Nanobody variants against a secreted Streptomycetaceae protein

The target is a secreted protein from Streptomycetaceae, or possibly one domain of it. The site is a largely hydrophobic strand surface, bordered by loops and an alanine-rich helix. All structures and binding effects here are predictions, not measurements, and may be mistaken.

Target sequence: MATAAAAWATVLVRRHLIHAMVPLPTGQWLVQHKPNGPVQLLEGPAAILNLTASIQRQLRTARPDSR

Starting nanobody (VHH): QLQLVESGGGLVQAGGSMRLSCAASGSISGYAMGWHRQAPGKQRELVAAIIDGSTVYDDSVKGRFTISRDNTKNTVYLQMNSLKVEDTAVYYCARYLSDPFSPPGYWGQGTQVTVSS

Here is the predicted structure of the unmutated complex.
């Protein structure tokens, strides 16, 4: 779960879907959706996976799946 | 590699103020920076972080502490006001990596803050 969360966090940031994602030693994550926007604190890797799934669902419904 | 050096710690009475500085040996521009602390017998915990111009604080320090940065001086600050005995800890500066797989990137050696009643 932690490895999958780290992998998806990398993708979300690299693809500019999220501005910044920073893992903490506590297992928490700092998440900033937009430049200069509020920083959100997420608990654990499950929250990252849930965030990723939500974004993926929106992308599929908003535009055709193309790779 | 990048070095982070904290300074400004010491002994202060409860209700007092103190400013910590974190000097980096290289650029901090474009990186998320933070302050963590570790009290005796406790785990290291987040105090404050700054991503660009946006900040987040642990609830225990909101309204009392302010994180700031000066990218031209490669320095991060923590202004601590209305200090409490509970704020006693070693304070560490960090520059976080952009790689979520790695542990937090670079850490300083820490500076001791002791708040006496």
């Amino acid at each position: 779960m932690a490895t999958a969360a780290a992998a998806w966090a990398t993708v979300l940031v690299r693809r500019h879907l999220i501005h910044a994602m920073v893992p903490l030693p506590t297992g928490q994550w700092l998440v900033q959706h937009k430049p200069n926007g509020p920083v959100q604190l997420l608990e654990g890797p499950a929250a990252i996976l849930n965030l990723t799934a939500s974004i993926q669902r929106q992308l599929r419904t908003a535009r055709p799946d193309s790779r | 590699q990048l070095q982070l050096v904290e300074s400004g710690g010491g002994l202060v009475q409860a209700g007092g103020s103190m400013r910590l500085s974190c000097a980096a040996s290289g650029s901090i521009s474009g990186y998320a920076m933070g302050w963590h602390r570790q009290a005796p017998g406790k785990q290291r915990e987040l105090v404050a972080a700054i991503i660009d111009g946006s900040t987040v604080y642990d609830d225990s320090v909101k309204g009392r502490f302010t994180i700031s940065r000066d990218n031209t001086k490669n320095t991060v600050y923590l202004q601590m006001n209305s200090l409490k005995v509970e704020d006693t800890a070693v304070y560490y500066c960090a520059r976080y990596l952009s790689d979520p797989f790695s542990p937090p990137g670079y850490w300083g050696q820490g500076t001791q803050v002791t708040v006496s009643s």

Numbering runs sequentially along each chain. In the starting model, the binder's CDR1 residue A32 meets target V22, and framework L46 and W107 meet target L24 and P25. CDR2 covers target L30 and V39 and hydrogen-bonds to Q32 and G37. CDR3 extends from target V22 and L24 across W29 to the helix. Each trial is made from, and compared with, the reference, meaning the best design so far.

Trial 1. Y96→V, in CDR3, gives a large predicted loss. The tyrosine lies against target strand residues V22 and L24, whereas the valine variant cannot be placed reliably on the target. A short, branched side chain probably cannot cover the surface that the ring does.

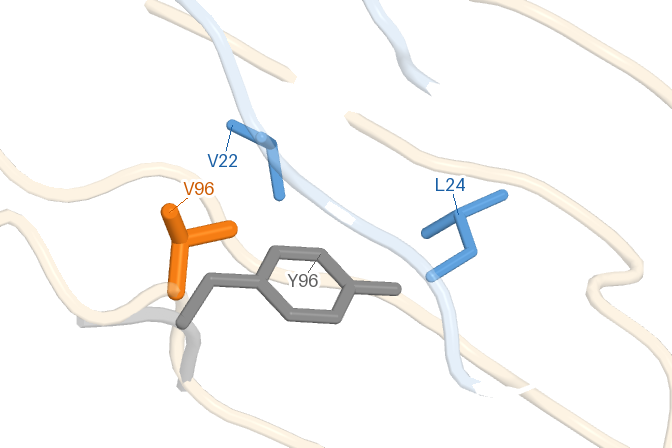
Y96→V beside target V22 and L24, with the variant laid onto the earlier design's pose, the old side chain gray, the new one orange and target residues blue. In every panel, a dashed line is a polar contact in that particular model; the text follows the consensus of the predictions, so the two can differ.

Trial 2. With I51→Q in CDR2 and F101→I in CDR3, the modelled interaction gets weaker. In the reference, I51 rests on target V39, and F101 on target helix residues T3, A6 and A7. The variant has no dependable pose. A polar amide may be a poor partner for the target's valine, but the two edits are not separated here.

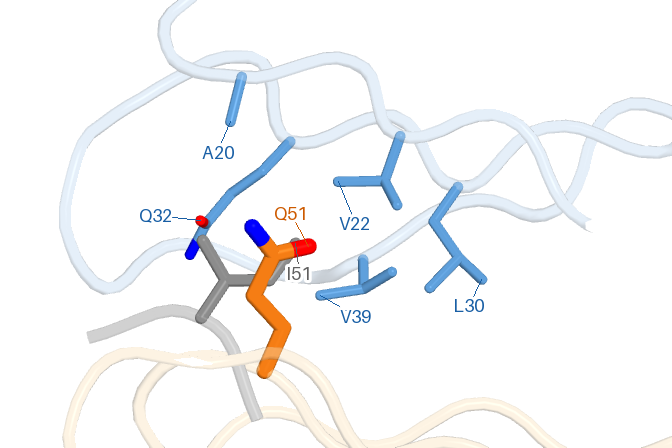
I51→Q with target A20, V22, L30, Q32 and V39.

Trial 3. P100→V, in CDR3, leaves predicted binding about the same. Proline contacts target A6, A9, T10 and W29; valine keeps A6 and W29 and exchanges the others for target P23. Either compact nonpolar residue seems to suit this spot, and the reference keeps proline.

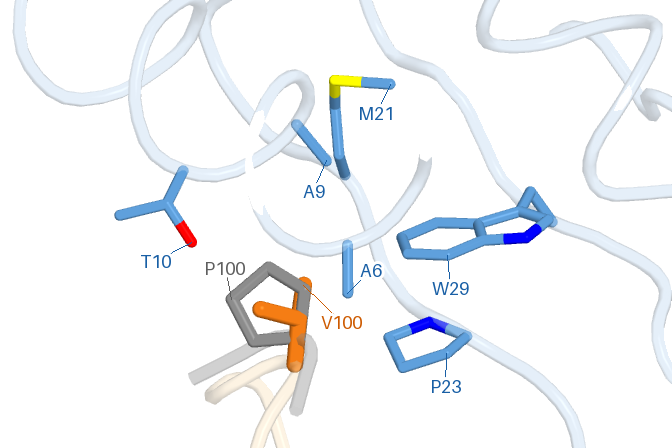
P100→V among target A6, A9, T10, P23 and W29.

Trial 4. The Y96→L variant is predicted to bind more weakly. Like valine, leucine leaves no trustworthy pose to compare with the tyrosine's packing on target V22 and L24, though the loss is less severe. Hydrophobicity alone appears insufficient, so the reach, flat ring or hydroxyl of tyrosine may matter.

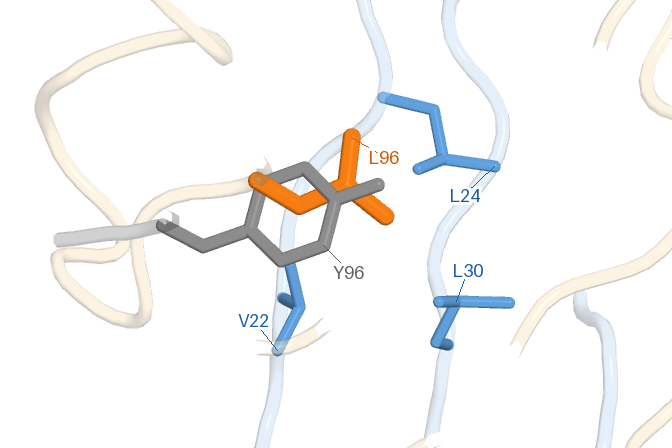
Y96→L with target V22, L24 and L30.

Trial 5. F101→G makes little difference to expected affinity. The ring's contacts with target T3, A6 and A7 disappear, glycine makes no lasting contact of its own, and binder P100 loses target A6. This packing on the helix apparently contributes little overall. The edit is not kept.

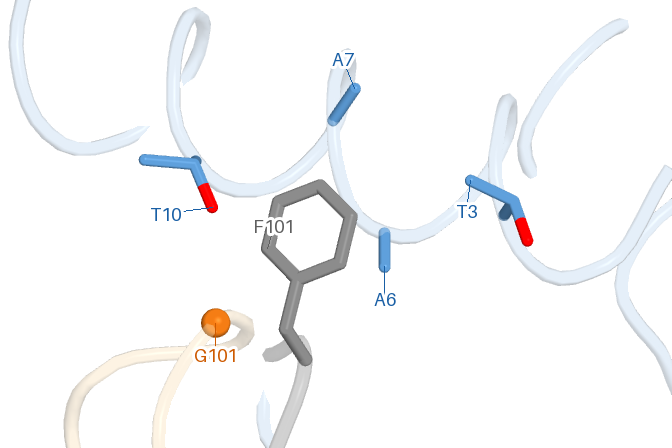
F101→G beside target T3, A6, A7 and T10.

Trial 6. Pairing S54→Y in CDR2 with F101→V is predicted to be roughly neutral. Serine hydrogen-bonds to target Q32 and the G37 backbone. Tyrosine instead bonds to the target's N36 backbone and lies along its loop from N36 to V39. On the helix, V101 retains only target A6, which binder P100 loses. One set of loop interactions may be substituting for another, and the start remains the reference.

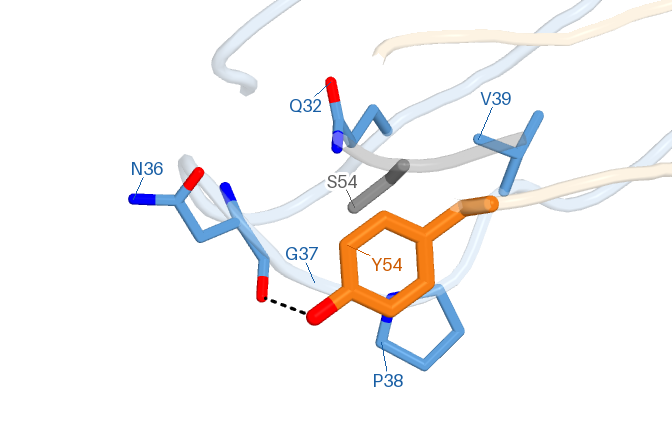
S54→Y with target Q32, N36, G37, P38 and V39.

Trial 7. P104→S, in CDR3, gives a large predicted gain. Proline sits against target loop residue P25, while serine only grazes it, so the contacts do not explain the result. Proline restricts the backbone and lacks an amide hydrogen, and replacing it may let CDR3 settle more favorably. The variant with S104 becomes the reference.

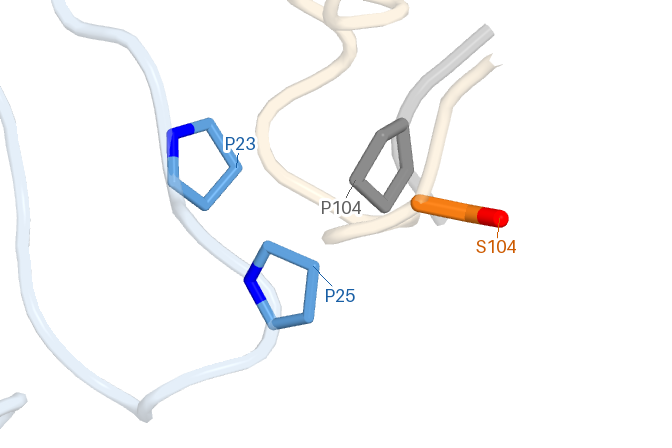
P104→S near target P23 and P25.

Trial 8. Together, T55→P and V56→Y in CDR2 and S102→V in CDR3 are expected to enhance affinity. Y56 extends the valine's contact with target V39 to Q40 and L41. Binder positions 55 and 102 remain marginal, near target V39 and P23 respectively. Binder I51 trades target L30 for A20, and P100 loses target A9. The tyrosine makes the most visible change, but no single edit can take the credit. All three are carried forward.

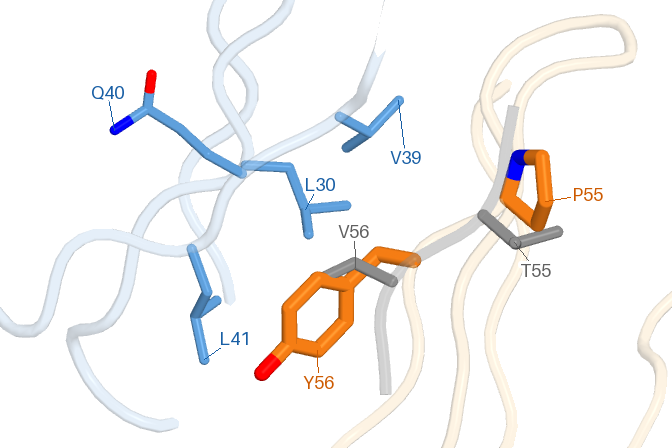
V56→Y and T55→P with target L30, V39, Q40 and L41.

Trial 9. With S54→D and Y96→I, the modelled interaction gets much weaker. In the reference, S54 bonds to target Q32 and G37, and Y96 now spans target V22, L24, P25 and L30. The variant's placement is too uncertain to interpret. The loss fits the earlier aliphatic replacements of Y96, although a charge at binder position 54 could add to it.

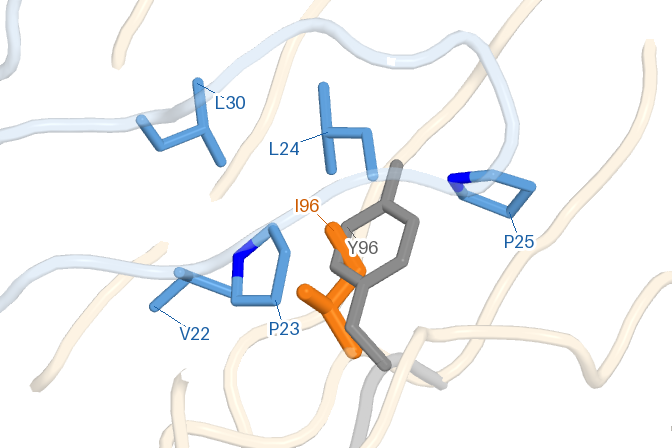
Y96→I with target V22, P23, L24, P25 and L30.

Trial 10. D99→W, in CDR3, is expected to reduce affinity. Aspartate hardly reaches target P23, whereas tryptophan packs against target A6, A9, T10, M21, P23 and W29, hydrogen-bonds to T10 and pairs its backbone with that of M21. Meanwhile, binder I51, Y56 and P100 lose target A20, Q40 and A6 respectively. The bulky ring may gain its contacts at the expense of the wider fit, or the aspartate itself may be useful.

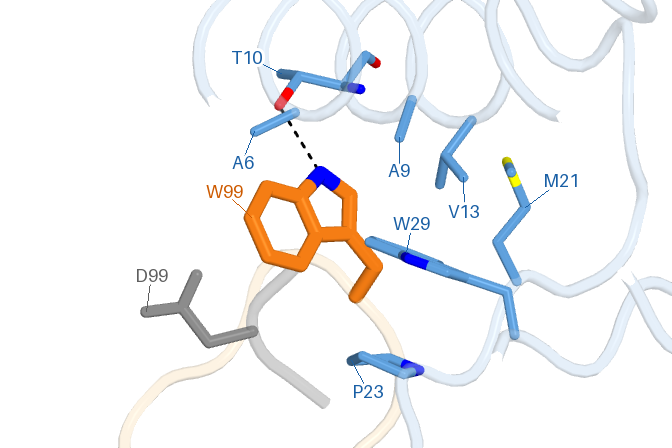
D99→W among target A6, A9, T10, M21, P23 and W29.

Trial 11. D99→F brings a predicted loss. Phenylalanine gives up the aspartate's faint touch on target P23 and finds no stable partner. Binder F101 picks up target T10, P23 and W29, while P100 loses target A6 and W29, and I51 loses target Q32. Since both aromatics fare worse despite very different contacts, aspartate may help by supporting the shape or solvation of CDR3.

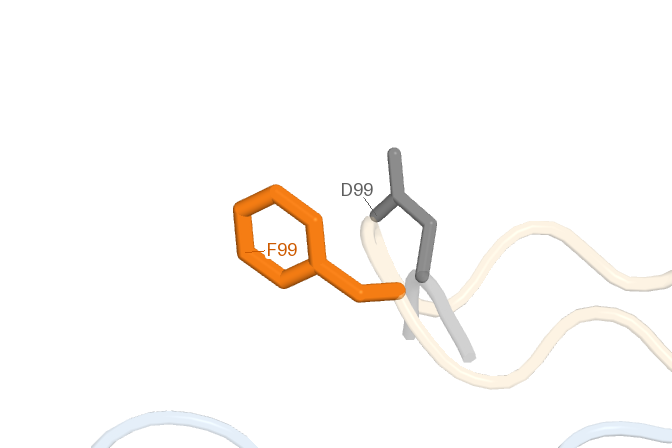
D99→F, with no target residue close enough to be drawn.

Trial 12. After L97→F in CDR3, predicted affinity is essentially unchanged. Leucine only brushes target V22, and phenylalanine holds no persistent contact, so the larger side chain seems to add nothing to the interface. Leucine stays.

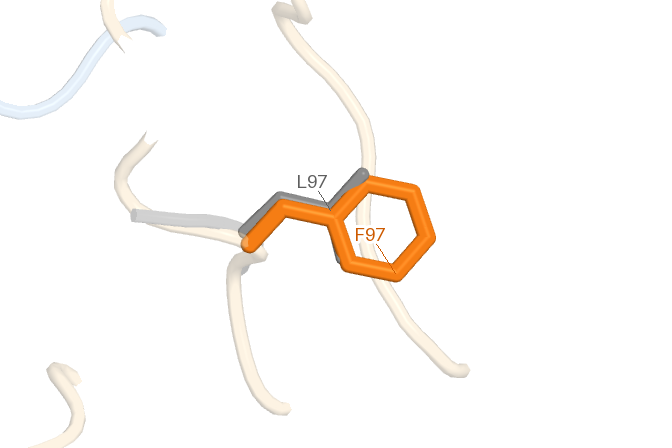
L97→F, with no target residue near enough to appear.

Trial 13. The variant with Y56→V and the CDR3 edit G105→A is predicted to bind more tightly. The restored valine keeps target V39 but gives up Q40 and L41, and alanine, like glycine, scarcely meets target P25. Binder L46 gains target Q28, I51 returns from target A20 to L30, and Y96 loses target L30. Alanine may steady the backbone, or the rearranged packing may help; the edits are not isolated. Both enter the reference, which evidently does not need the broader footprint of Y56.

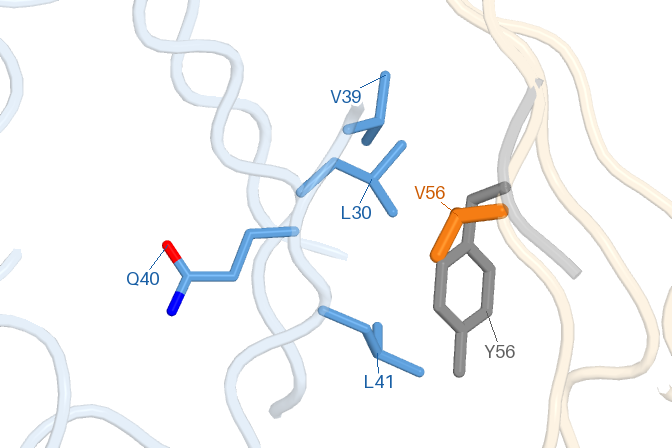
Y56→V with target L30, V39, Q40 and L41.

Trial 14. A105→S has no appreciable effect on the modelled interaction. Both small side chains sit at the fringe of target P25, and the added hydroxyl finds no hydrogen-bond partner on the target. The reference retains alanine.

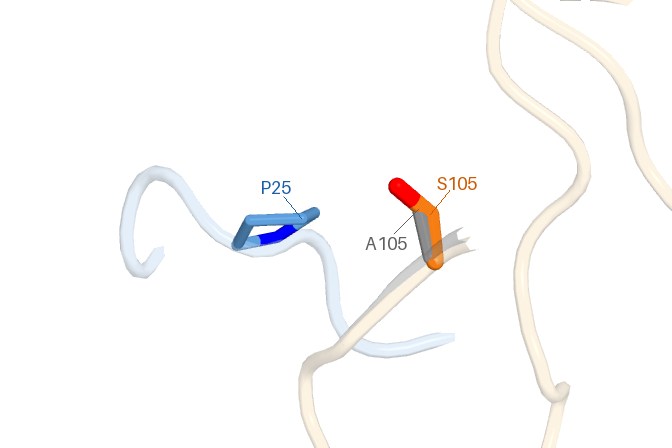
A105→S beside target P25.

Trial 15. Combining S54→Y with P103→A in CDR3 yields neither a clear predicted gain nor a loss. Tyrosine again replaces the serine's bonds to target Q32 and G37 with one to the N36 backbone, and it leans on N36 and G37. A103 preserves the proline's contact with target P23, and binder V56 gains target L41. The target loop seems to accept either arrangement. Neither edit is kept.

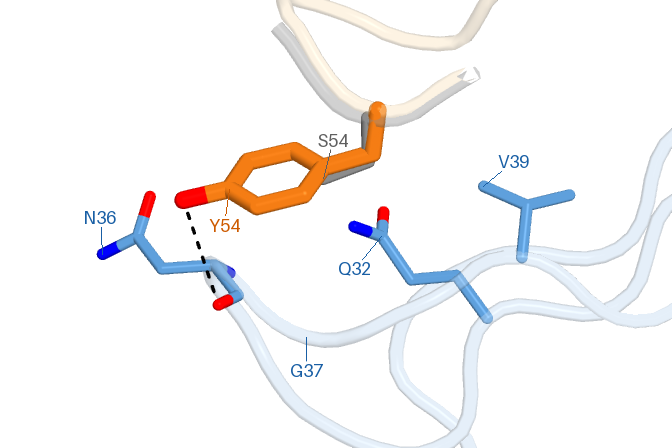
S54→Y with target Q32, N36, G37 and V39.

Trial 16. V102→M leaves expected affinity about where it is. Methionine, though longer, engages target P23 as faintly as valine does, and binder P100 loses target W29. This position appears too peripheral to reward a longer hydrophobic side chain, and valine remains.

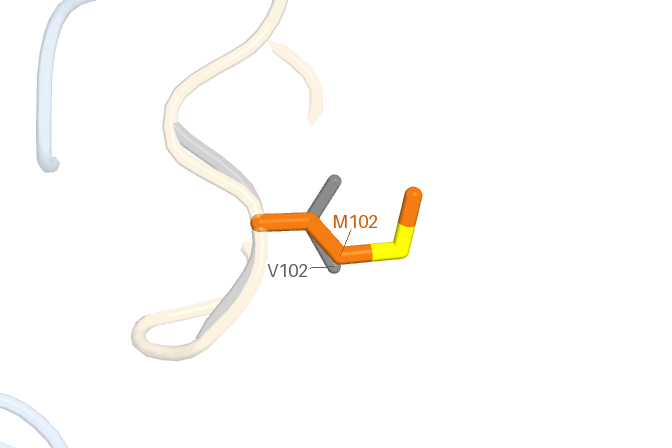
V102→M, with no target residue within drawing range.

Trial 17. With V56→N, the modelled interaction holds about level. Asparagine still packs against target V39 and adds a hydrogen bond to its backbone. Binder A105 gains target P25, while L46 loses target Q28. The new bond may merely repay the cost of taking an amide out of water. The reference is unchanged.

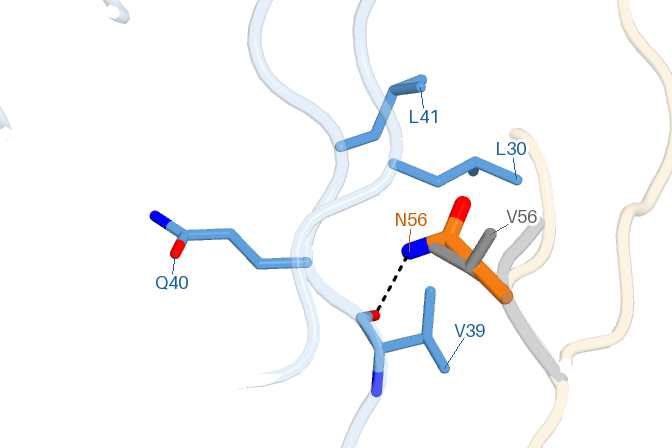
V56→N with target L30, V39, Q40 and L41.

Trial 18. S54→H, V56→I and P103→F together produce a predicted loss. Histidine lies against target N36 and G37 and bonds to their backbones, but lacks the serine's bond to target Q32. I56 reaches target L41 as well as V39, and F103 spreads from target P23 onto L24, G27 and W29. Binder Y96 and A105 also gain target L30 and P25 respectively. The added contacts do not account for the loss; crowding or loop strain is possible, but no one edit can be blamed.

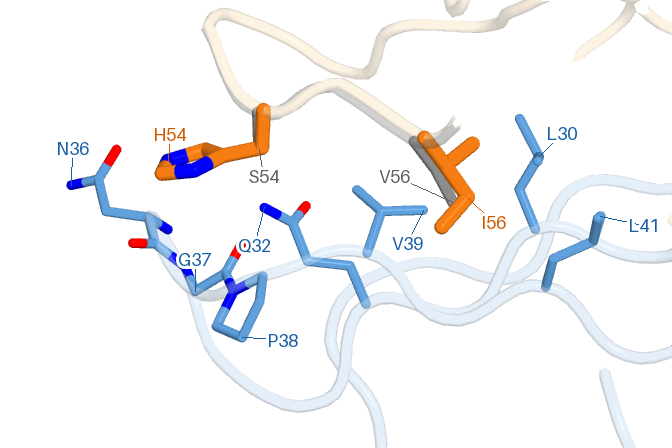
S54→H and V56→I with target L30, Q32, N36, G37, V39 and L41.

Trial 19. A32→D in CDR1, together with I51→V, is expected to reduce affinity. Aspartate largely loses the alanine's packing on target V22, and the shorter V51 keeps target L30 and V39 but no longer reaches Q32. Binder F101 gains target T3, and P100 loses target W29. A charge beside a hydrophobic strand and thinner CDR2 packing are both plausible causes.

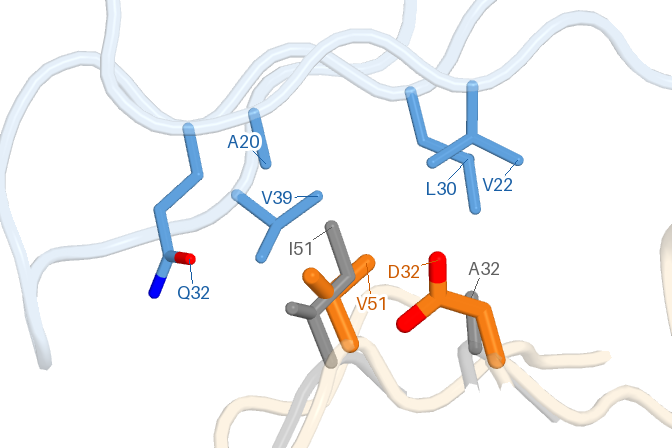
I51→V and A32→D with target A20, V22, L30, Q32 and V39.

The best design overall is the reference from trial 13, which differs from the start by T55→P, S102→V, P104→S and G105→A. It is predicted to bind much more tightly than the start, and its modelled interface is well defined.

Final sequence: QLQLVESGGGLVQAGGSMRLSCAASGSISGYAMGWHRQAPGKQRELVAAIIDGSPVYDDSVKGRFTISRDNTKNTVYLQMNSLKVEDTAVYYCARYLSDPFVPSAYWGQGTQVTVSS

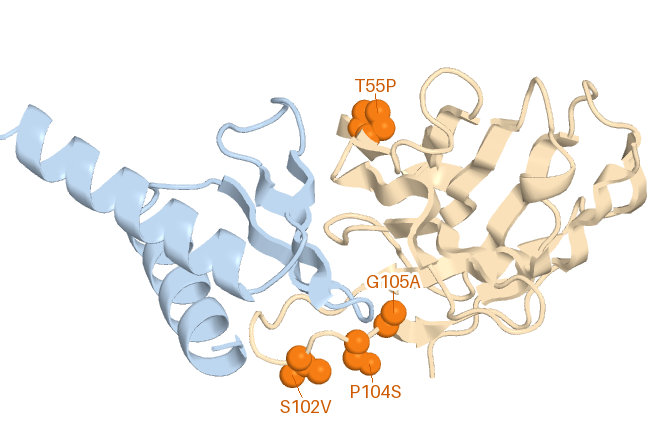
The whole final complex, with the target pale blue, the binder pale orange and the side chains that differ from the start as orange spheres.

The predictions favor a binder that covers the target's hydrophobic strands with closely fitting, mostly nonpolar side chains. The clearest preference is for binder Y96 over target V22, L24 and P25, since every variant with an aliphatic replacement fares worse. Around it, binder A32 meets target V22, A49 meets target L30, and I51 spans target L30, Q32 and V39. A small nonpolar residue at 32 and isoleucine at 51 look preferable, though that evidence comes from combined edits. Framework L46 and W107 also pack on the target but, like A49, are untested.

At the edges, binder position 54 suits a hydrogen-bonding partner for the target loop, with serine sufficient and tyrosine apparently tolerated. Valine or asparagine serves at 56, proline or valine at 100, and the ring at 101 is dispensable in the starting design. The predictions strongly favor serine over proline at 104, and prefer aspartate to a large aromatic at 99, although neither favored residue makes much contact. They argue against removing Y96, against a charge at 32 combined with a shorter residue at 51, and against adding bulk simply to touch more of the target.